Substitutions in an antibody Fv against a DUF5679 protein

The target is a bacterial DUF5679 domain-containing protein: MIKKILAPVQAWILLQGKCVGCGRNLSGAKKVEISGSLQKVICRCSRIYVFDKRRGRYHRATFEEAGYGKN

The starting Fv, with heavy (HC) and light (LC) chains each numbered sequentially: VH: QVQLVQSGAEVKETGESLNISCKVSGNSKTVNIISWVRQMPGNGLEWMGRININIDYINYRPSFQGHVTISADKSTSTAYLQWRSLKASDTAMYYCARLPVEFEGDYEIFGGFDIWGQGTMVTVSS VL: EIVMTQSPLTLPVTPGAPASISCRSSQSLLESDGYNALDWYLQKPGQSPQLLIYLASNRASGVPDRFSGSGSGTDFTLKISRVEAEDVGVYYCMQHRDLSDFGQGTRLEIK

Backbone model:
Amino acid sequence: MIKKILAPVQAWILLQGKCVGCGRNLSGAKKVEISGSLQKVICRCSRIYVFDKRRGRYHRATFEEAGYGKN
Amino acid sequence: QVQLVQSGAEVKETGESLNISCKVSGNSKTVNIISWVRQMPGNGLEWMGRININIDYINYRPSFQGHVTISADKSTSTAYLQWRSLKASDTAMYYCARLPVEFEGDYEIFGGFDIWGQGTMVTVSS
Amino acid sequence: EIVMTQSPLTLPVTPGAPASISCRSSQSLLESDGYNALDWYLQKPGQSPQLLIYLASNRASGVPDRFSGSGSGTDFTLKISRVEAEDVGVYYCMQHRDLSDFGQGTRLEIK
């Protein structure tokens, strides 16, 4: 049985600017501009986030934000 | 049902170029990360690198960086492994393997290599 | 980049007997999400590898329940409760916390 990590713990890890899965700093991850204020951020482990430059915050990329829904 | 179909066996000479392929068939909605795995004669498995075909994100094992090129054609769901100049030490079986990305909400869970290609035998003579 | 060490490298087993294969990593494979990024594969003679266990302890679809995986952090074990002739082949652990690395393989033989 695969354990689910609690959403508040994930949010706290992201507040520290780190990947929820592998724990790497997202500041060094690959970045792809989405819009003027948003960047897609691709962790070395392949997990994908969005960085909101105006708020200085990360969130988990949705399936669509990651670009997976376009195929 | 998803399958990985690799291009056929190759017999080459040192210095020649080579491009082998791995086509993902039967997949319309699963996110696929394709790894290349080398098995030299009589030896174990060696991970070479990977590509997320959907977003064109590539990672290499450092020892293979600059020695091979991994790429993909998203429109045909095909991954490629390429050499500019083959060496006799490149003689090996080459597998492609899929790592499916499963989601729990927005969270990516990486399973194991659940589907493997049949292998491409590459023989390089001097 | 993570060294994966299997033991034993060759494992002769009497049919019906249990078997145990150890895999040790040079770095912890326990990720921040609580999963261990460790899989087990079997390569039967003349075949492509096949997945047995993913994330340390989860059996892949179609894998008999005589196969089980356990461990966390740096020490992992694959167990076969009763070895059958069809289990002959080379067993590999593989980490996927940082890129990927295979162990050297354990060749299971019927004696």

Every statement about binding rests on a prediction, with structures and outcomes alike computed rather than measured.

1. HC phenylalanine 103 to leucine, in CDR-H3, is predicted to be strongly unfavorable for binding relative to the starting design. Both side chains touch target Phe63 and Tyr68, but HC Val31 loses its contact with Phe63. A flat ring probably fits this aromatic patch better than a branched chain does. The starting design remains the current lead.

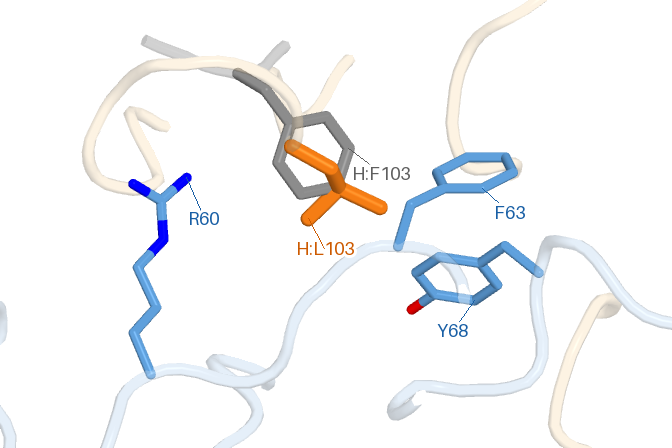
HC phenylalanine 103 to leucine near target Phe63 and Tyr68, with the old side chain gray, the new one orange and target residues blue. Here and below, any dashes link polar atoms that lie close in one sampled model; the text counts only contacts that most of the models share.

2. With HC tyrosine 57 to leucine, in CDR-H2, predicted association is disfavored relative to the current lead. Tyrosine lies against target Lys30 and Ile42, whereas leucine touches Ile42 and Ser46. The HC Asp56 backbone gains a hydrogen bond to Lys30, which apparently cannot make up for the missing ring.

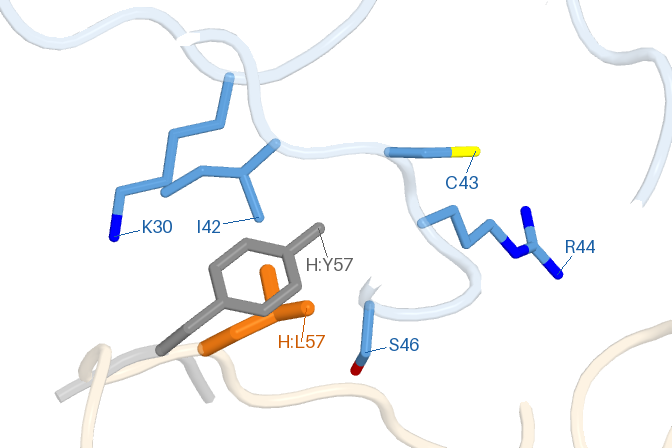
HC tyrosine 57 to leucine near target Lys30, Ile42 and Ser46.

3. With HC asparagine 54 to tryptophan, in CDR-H2, the binder is expected to bind about as tightly. Either residue rests on target Tyr68, suggesting that extra bulk is tolerated but adds little. Asparagine stays.

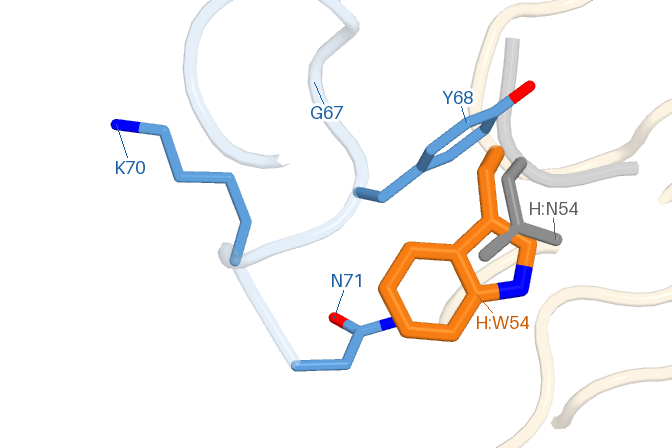
HC asparagine 54 to tryptophan near target Tyr68.

4. Combining HC asparagine 54 to glutamine with LC arginine 97 to leucine and leucine 99 to glutamate is neutral for predicted binding. HC Gln54 still touches target Tyr68. In CDR-L3, position 97 gives up hydrogen bonds to target Cys22 and Arg24, while Glu99 gains a salt bridge to target Arg44. Loss and gain may cancel, and none of the substitutions is kept.

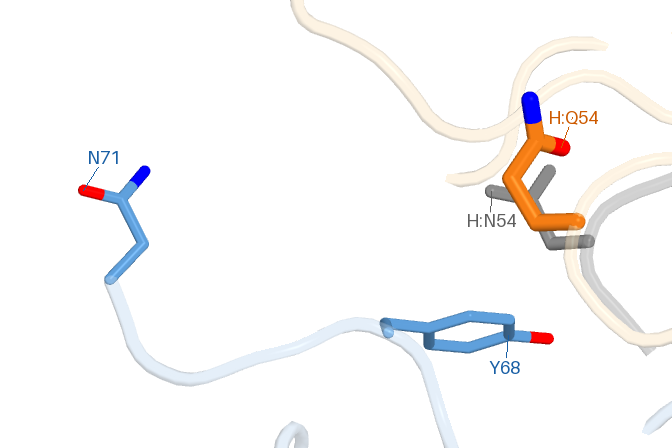
HC asparagine 54 to glutamine near target Tyr68 and Asn71.

5. For the variant carrying HC isoleucine 55 to serine, HC tyrosine 57 to phenylalanine and LC arginine 97 to glycine, predicted association is strongly disfavored. No reliable binding arrangement emerges. Shrinking HC Ile55 removes nonpolar bulk that lay against target Ile42 and Tyr68, and glycine removes the side chain that bonded to target Cys22, but no one substitution can be blamed.

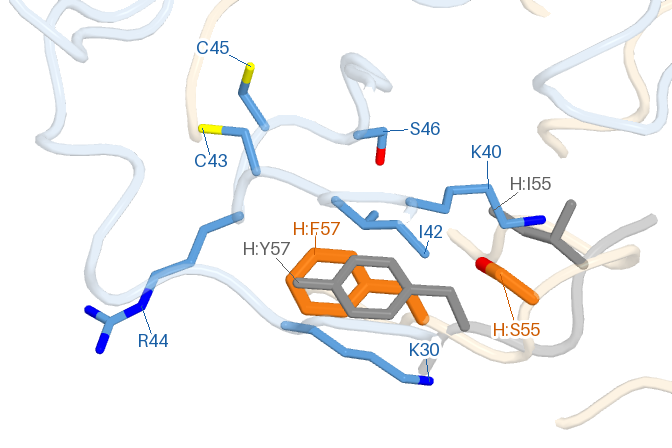
HC isoleucine 55 to serine and tyrosine 57 to phenylalanine near target Lys30 and Ile42.

6. With HC asparagine 54 to arginine, the binder is predicted to bind more tightly. Arginine keeps the packing on target Tyr68 and adds a hydrogen bond to its backbone. Asparagine, tryptophan and glutamine make no such bond, so a long, flexible donor is the likely advantage. Although HC Tyr107 and LC Glu31 lose polar contacts with target Arg47, this variant becomes the current lead.

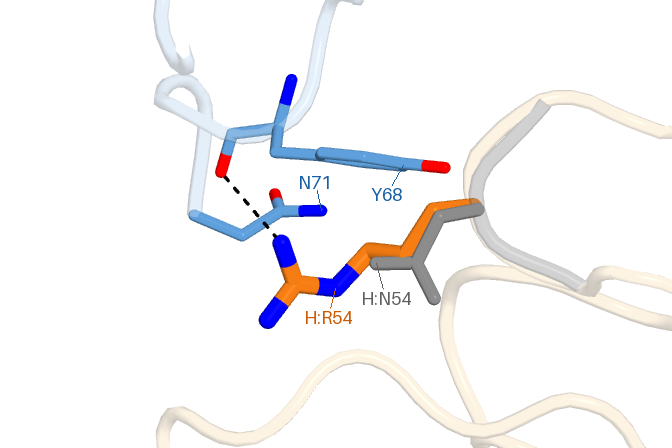
HC asparagine 54 to arginine near target Tyr68 and Asn71.

7. HC aspartate 106 to threonine, in CDR-H3, is computed to be unfavorable for binding. Aspartate touches target Arg60 and Thr62; threonine gains a backbone hydrogen bond to Arg60 but leaves Thr62. In this setting, the lost contact or the lost negative charge near arginine may outweigh the new bond.

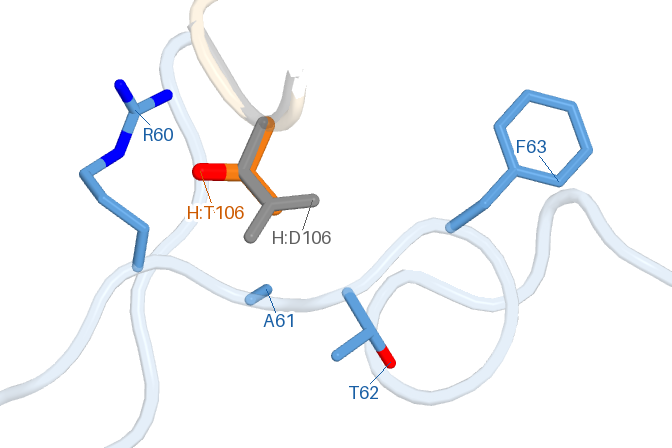
HC aspartate 106 to threonine near target Arg60 and Thr62.

8. For the variant carrying HC glycine 111 to isoleucine, modelled association is on par with the current lead. Neither residue at this CDR-H3 position makes lasting contact with the target, which probably explains the tolerance. Glycine stays.

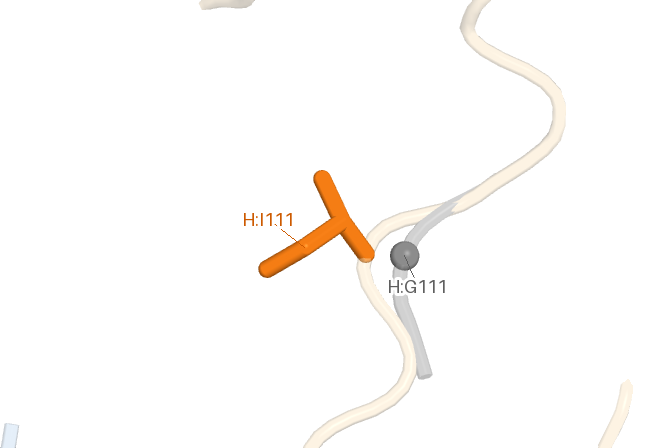
HC glycine 111 to isoleucine, with no target residue close enough to be drawn.

9. With HC arginine 50 to valine, HC aspartate 106 to leucine and LC serine 32 to tryptophan, the binder is expected to bind far less tightly. The complex cannot be modelled with confidence. Valine cannot reproduce the hydrogen bond from HC Arg50 to the target Arg44 backbone, and tryptophan may crowd the spot where CDR-L1 meets target Gly21. The individual effects are unresolved.

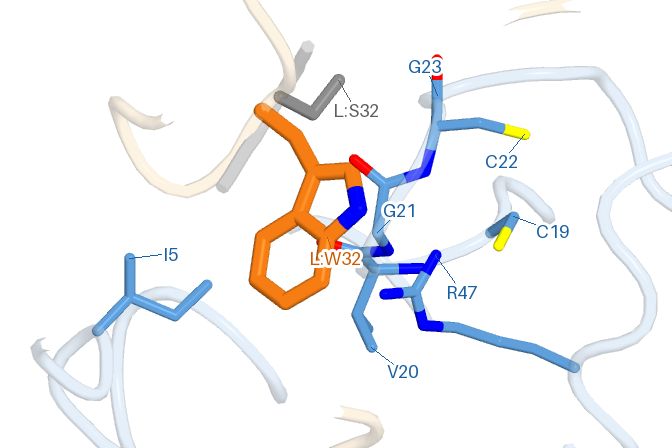
LC serine 32 to tryptophan near target Gly21, with the variant laid onto the earlier design's pose.

10. The combination of HC tyrosine 57 to phenylalanine, tyrosine 107 to phenylalanine and phenylalanine 110 to leucine is strongly unfavorable for predicted binding. HC Phe57 preserves the contacts with target Lys30 and Ile42. However, HC residue 107 leaves target Val20, Gly21 and Arg47 for Gln10, and residue 110 lets go of target Cys45, Ser46 and Arg47. The damage therefore probably lies in CDR-H3.

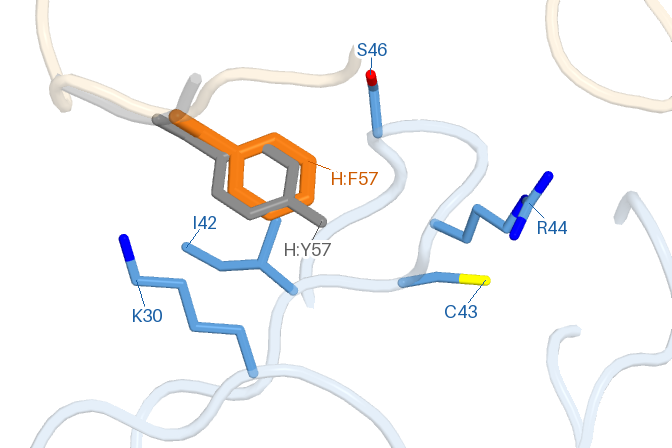
HC tyrosine 57 to phenylalanine near target Lys30 and Ile42.

11. For the variant carrying LC aspartate 33 to tryptophan, in CDR-L1, computed association is disfavored. Aspartate forms a salt bridge with target Arg47 and a backbone hydrogen bond with target Gly21. Tryptophan loses both and only grazes the surface, so here its large ring seems to find no secure seat.

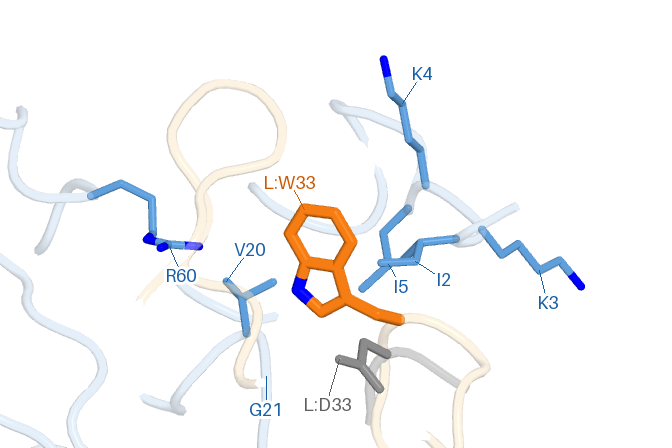
LC aspartate 33 to tryptophan near target Lys3, Val20 and Gly21.

12. With HC tyrosine 107 to proline, the binder is predicted to bind far less tightly. Tyrosine covers target Val20, Gly21 and Arg47, while proline merely brushes target Arg60. The binder shifts, and HC Arg54 loses its hydrogen bond to target Tyr68. Proline restricts the backbone, which may not suit the loop with its present neighbors.

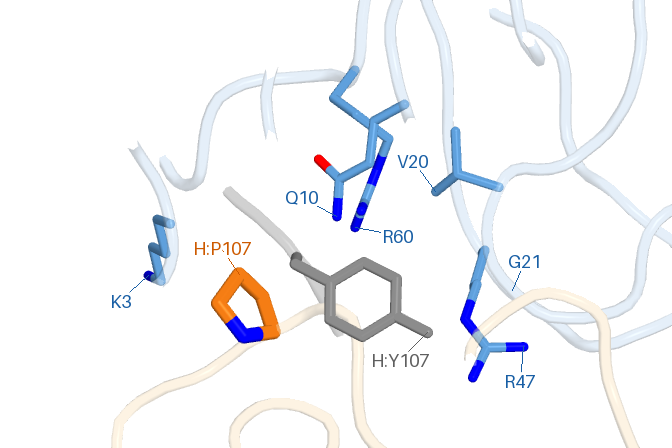
HC tyrosine 107 to proline near target Val20, Gly21, Arg47 and Arg60.

13. Together, HC aspartate 106 to alanine, HC phenylalanine 110 to glutamine and LC tyrosine 35 to phenylalanine are predicted to be strongly unfavorable for binding. The model finds no dependable placement. The original residues touch target Arg60 and Thr62, Cys45 through Arg47, and Ile2 and Lys3, respectively. Replacing HC Phe110 again accompanies a large loss, though its effect is not isolated.

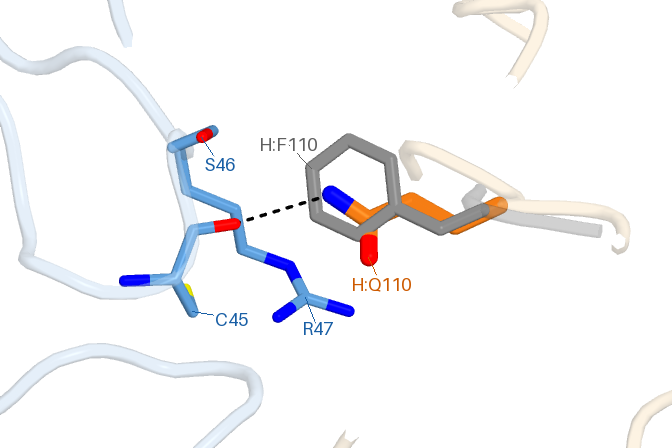
HC phenylalanine 110 to glutamine near target Cys45, Ser46 and Arg47.

14. For the variant carrying LC tyrosine 54 to phenylalanine, asparagine 58 to lysine and leucine 99 to glutamine, predicted association is disfavored. Framework position 54 and CDR-L2 position 58 lose faint contacts with the target's N-terminus, while Gln99 gains a hydrogen bond to target Arg44. LC Asp33 also releases target Gly21, but these mixed changes offer no clear explanation.

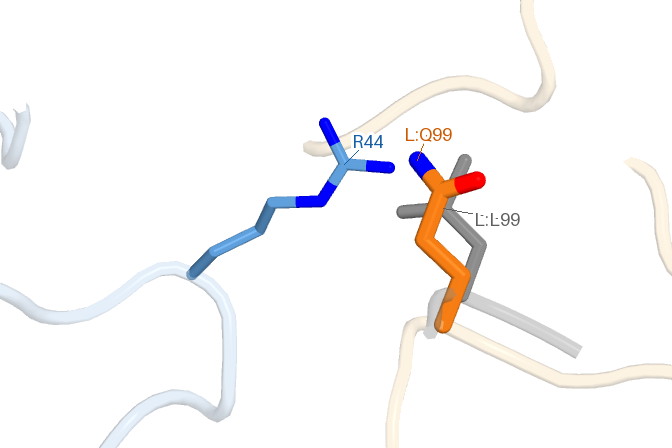
LC leucine 99 to glutamine near target Arg44.

15. With HC aspartate 106 to threonine, LC serine 32 to valine and LC tyrosine 35 to lysine, the binder is expected to bind more tightly. LC Val32 keeps the backbone hydrogen bond to target Gly21 and adds nonpolar packing against target Ile13. HC Thr106 hydrogen bonds to target Arg60, and LC residue 35 leaves target Ile2 and Lys3. Since threonine alone was unfavorable, the gain presumably depends on the LC substitutions. All three enter the current lead.

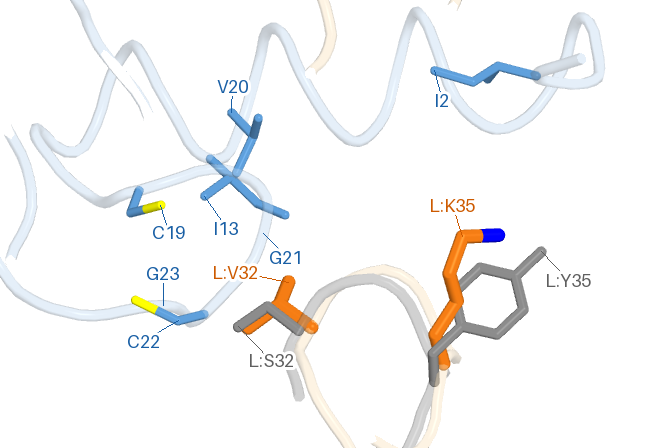
LC serine 32 to valine and tyrosine 35 to lysine near target Ile2, Ile13 and Gly21.

16. The combination of HC glycine 105 to histidine, HC tyrosine 107 to proline and LC aspartate 33 to tryptophan is favorable for predicted binding. HC His105 bonds through its backbone to target Arg60, where glycine had no lasting contact. HC Pro107 now takes over tyrosine's packing on target Val20, Gly21 and Arg47. LC Trp33 forms a backbone hydrogen bond with Gly21, which aspartate was by now only brushing. HC Phe103 also gains contacts with target Arg60, Thr62 and Ala66. Proline and tryptophan each hurt alone in an earlier lead, so their value seems to depend on their neighbors. All three substitutions are kept.

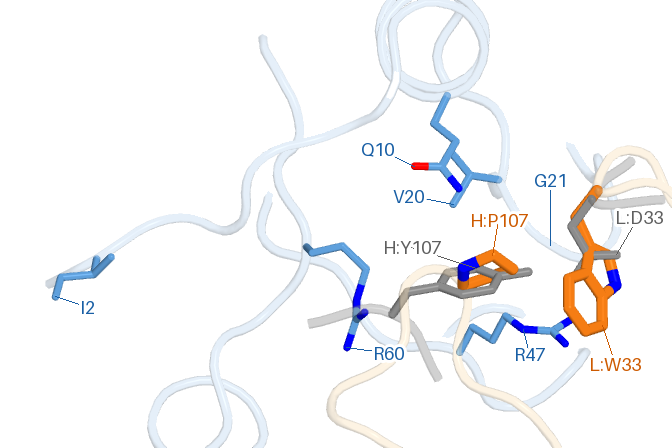
HC tyrosine 107 to proline and LC aspartate 33 to tryptophan near target Val20, Gly21 and Arg47.

Variant 16 is the best design overall, with a confidently modelled interface and predicted binding far better than at the start: VH: QVQLVQSGAEVKETGESLNISCKVSGNSKTVNIISWVRQMPGNGLEWMGRINIRIDYINYRPSFQGHVTISADKSTSTAYLQWRSLKASDTAMYYCARLPVEFEHTPEIFGGFDIWGQGTMVTVSS VL: EIVMTQSPLTLPVTPGAPASISCRSSQSLLEVWGKNALDWYLQKPGQSPQLLIYLASNRASGVPDRFSGSGSGTDFTLKISRVEAEDVGVYYCMQHRDLSDFGQGTRLEIK

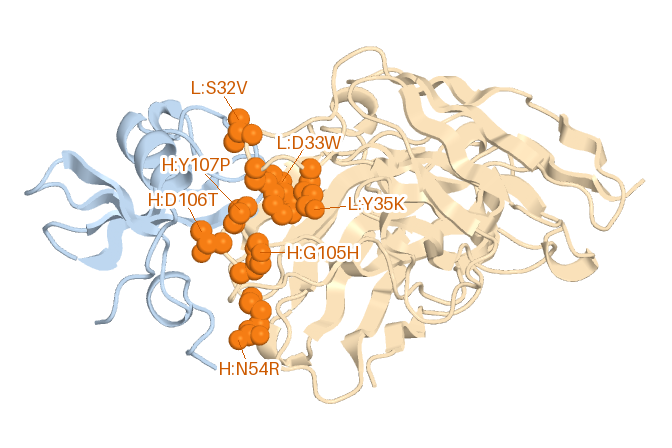
The final complex, with the target pale blue, the binder pale orange and side chains that differ from the start as orange spheres.

For this target, the predictions favor an aromatic ring at HC 103 against target Phe63 and Tyr68, another at HC 57 against target Lys30 and Ile42, and a long hydrogen-bond donor at HC 54 for the Tyr68 backbone. With less direct evidence, they support HC Phe110 over target Cys45 through Arg47 and a compact nonpolar residue at LC 32 beside target Ile13 and Gly21.

The target's arginines are met by acidic partners, which are retained throughout but never tested by substitution: HC Glu108 pairs with Arg60, LC Glu31 with Arg47, and LC Asp98 with Arg24 and Arg44. The predictions argue against leucine at HC 57 or 103, and suggest caution in shrinking HC Arg50, Ile55 or Phe110. They favor HC Thr106, HC Pro107 and LC Trp33 only in combination with other substitutions, alongside HC His105, LC Val32 and LC Lys35 in the best design.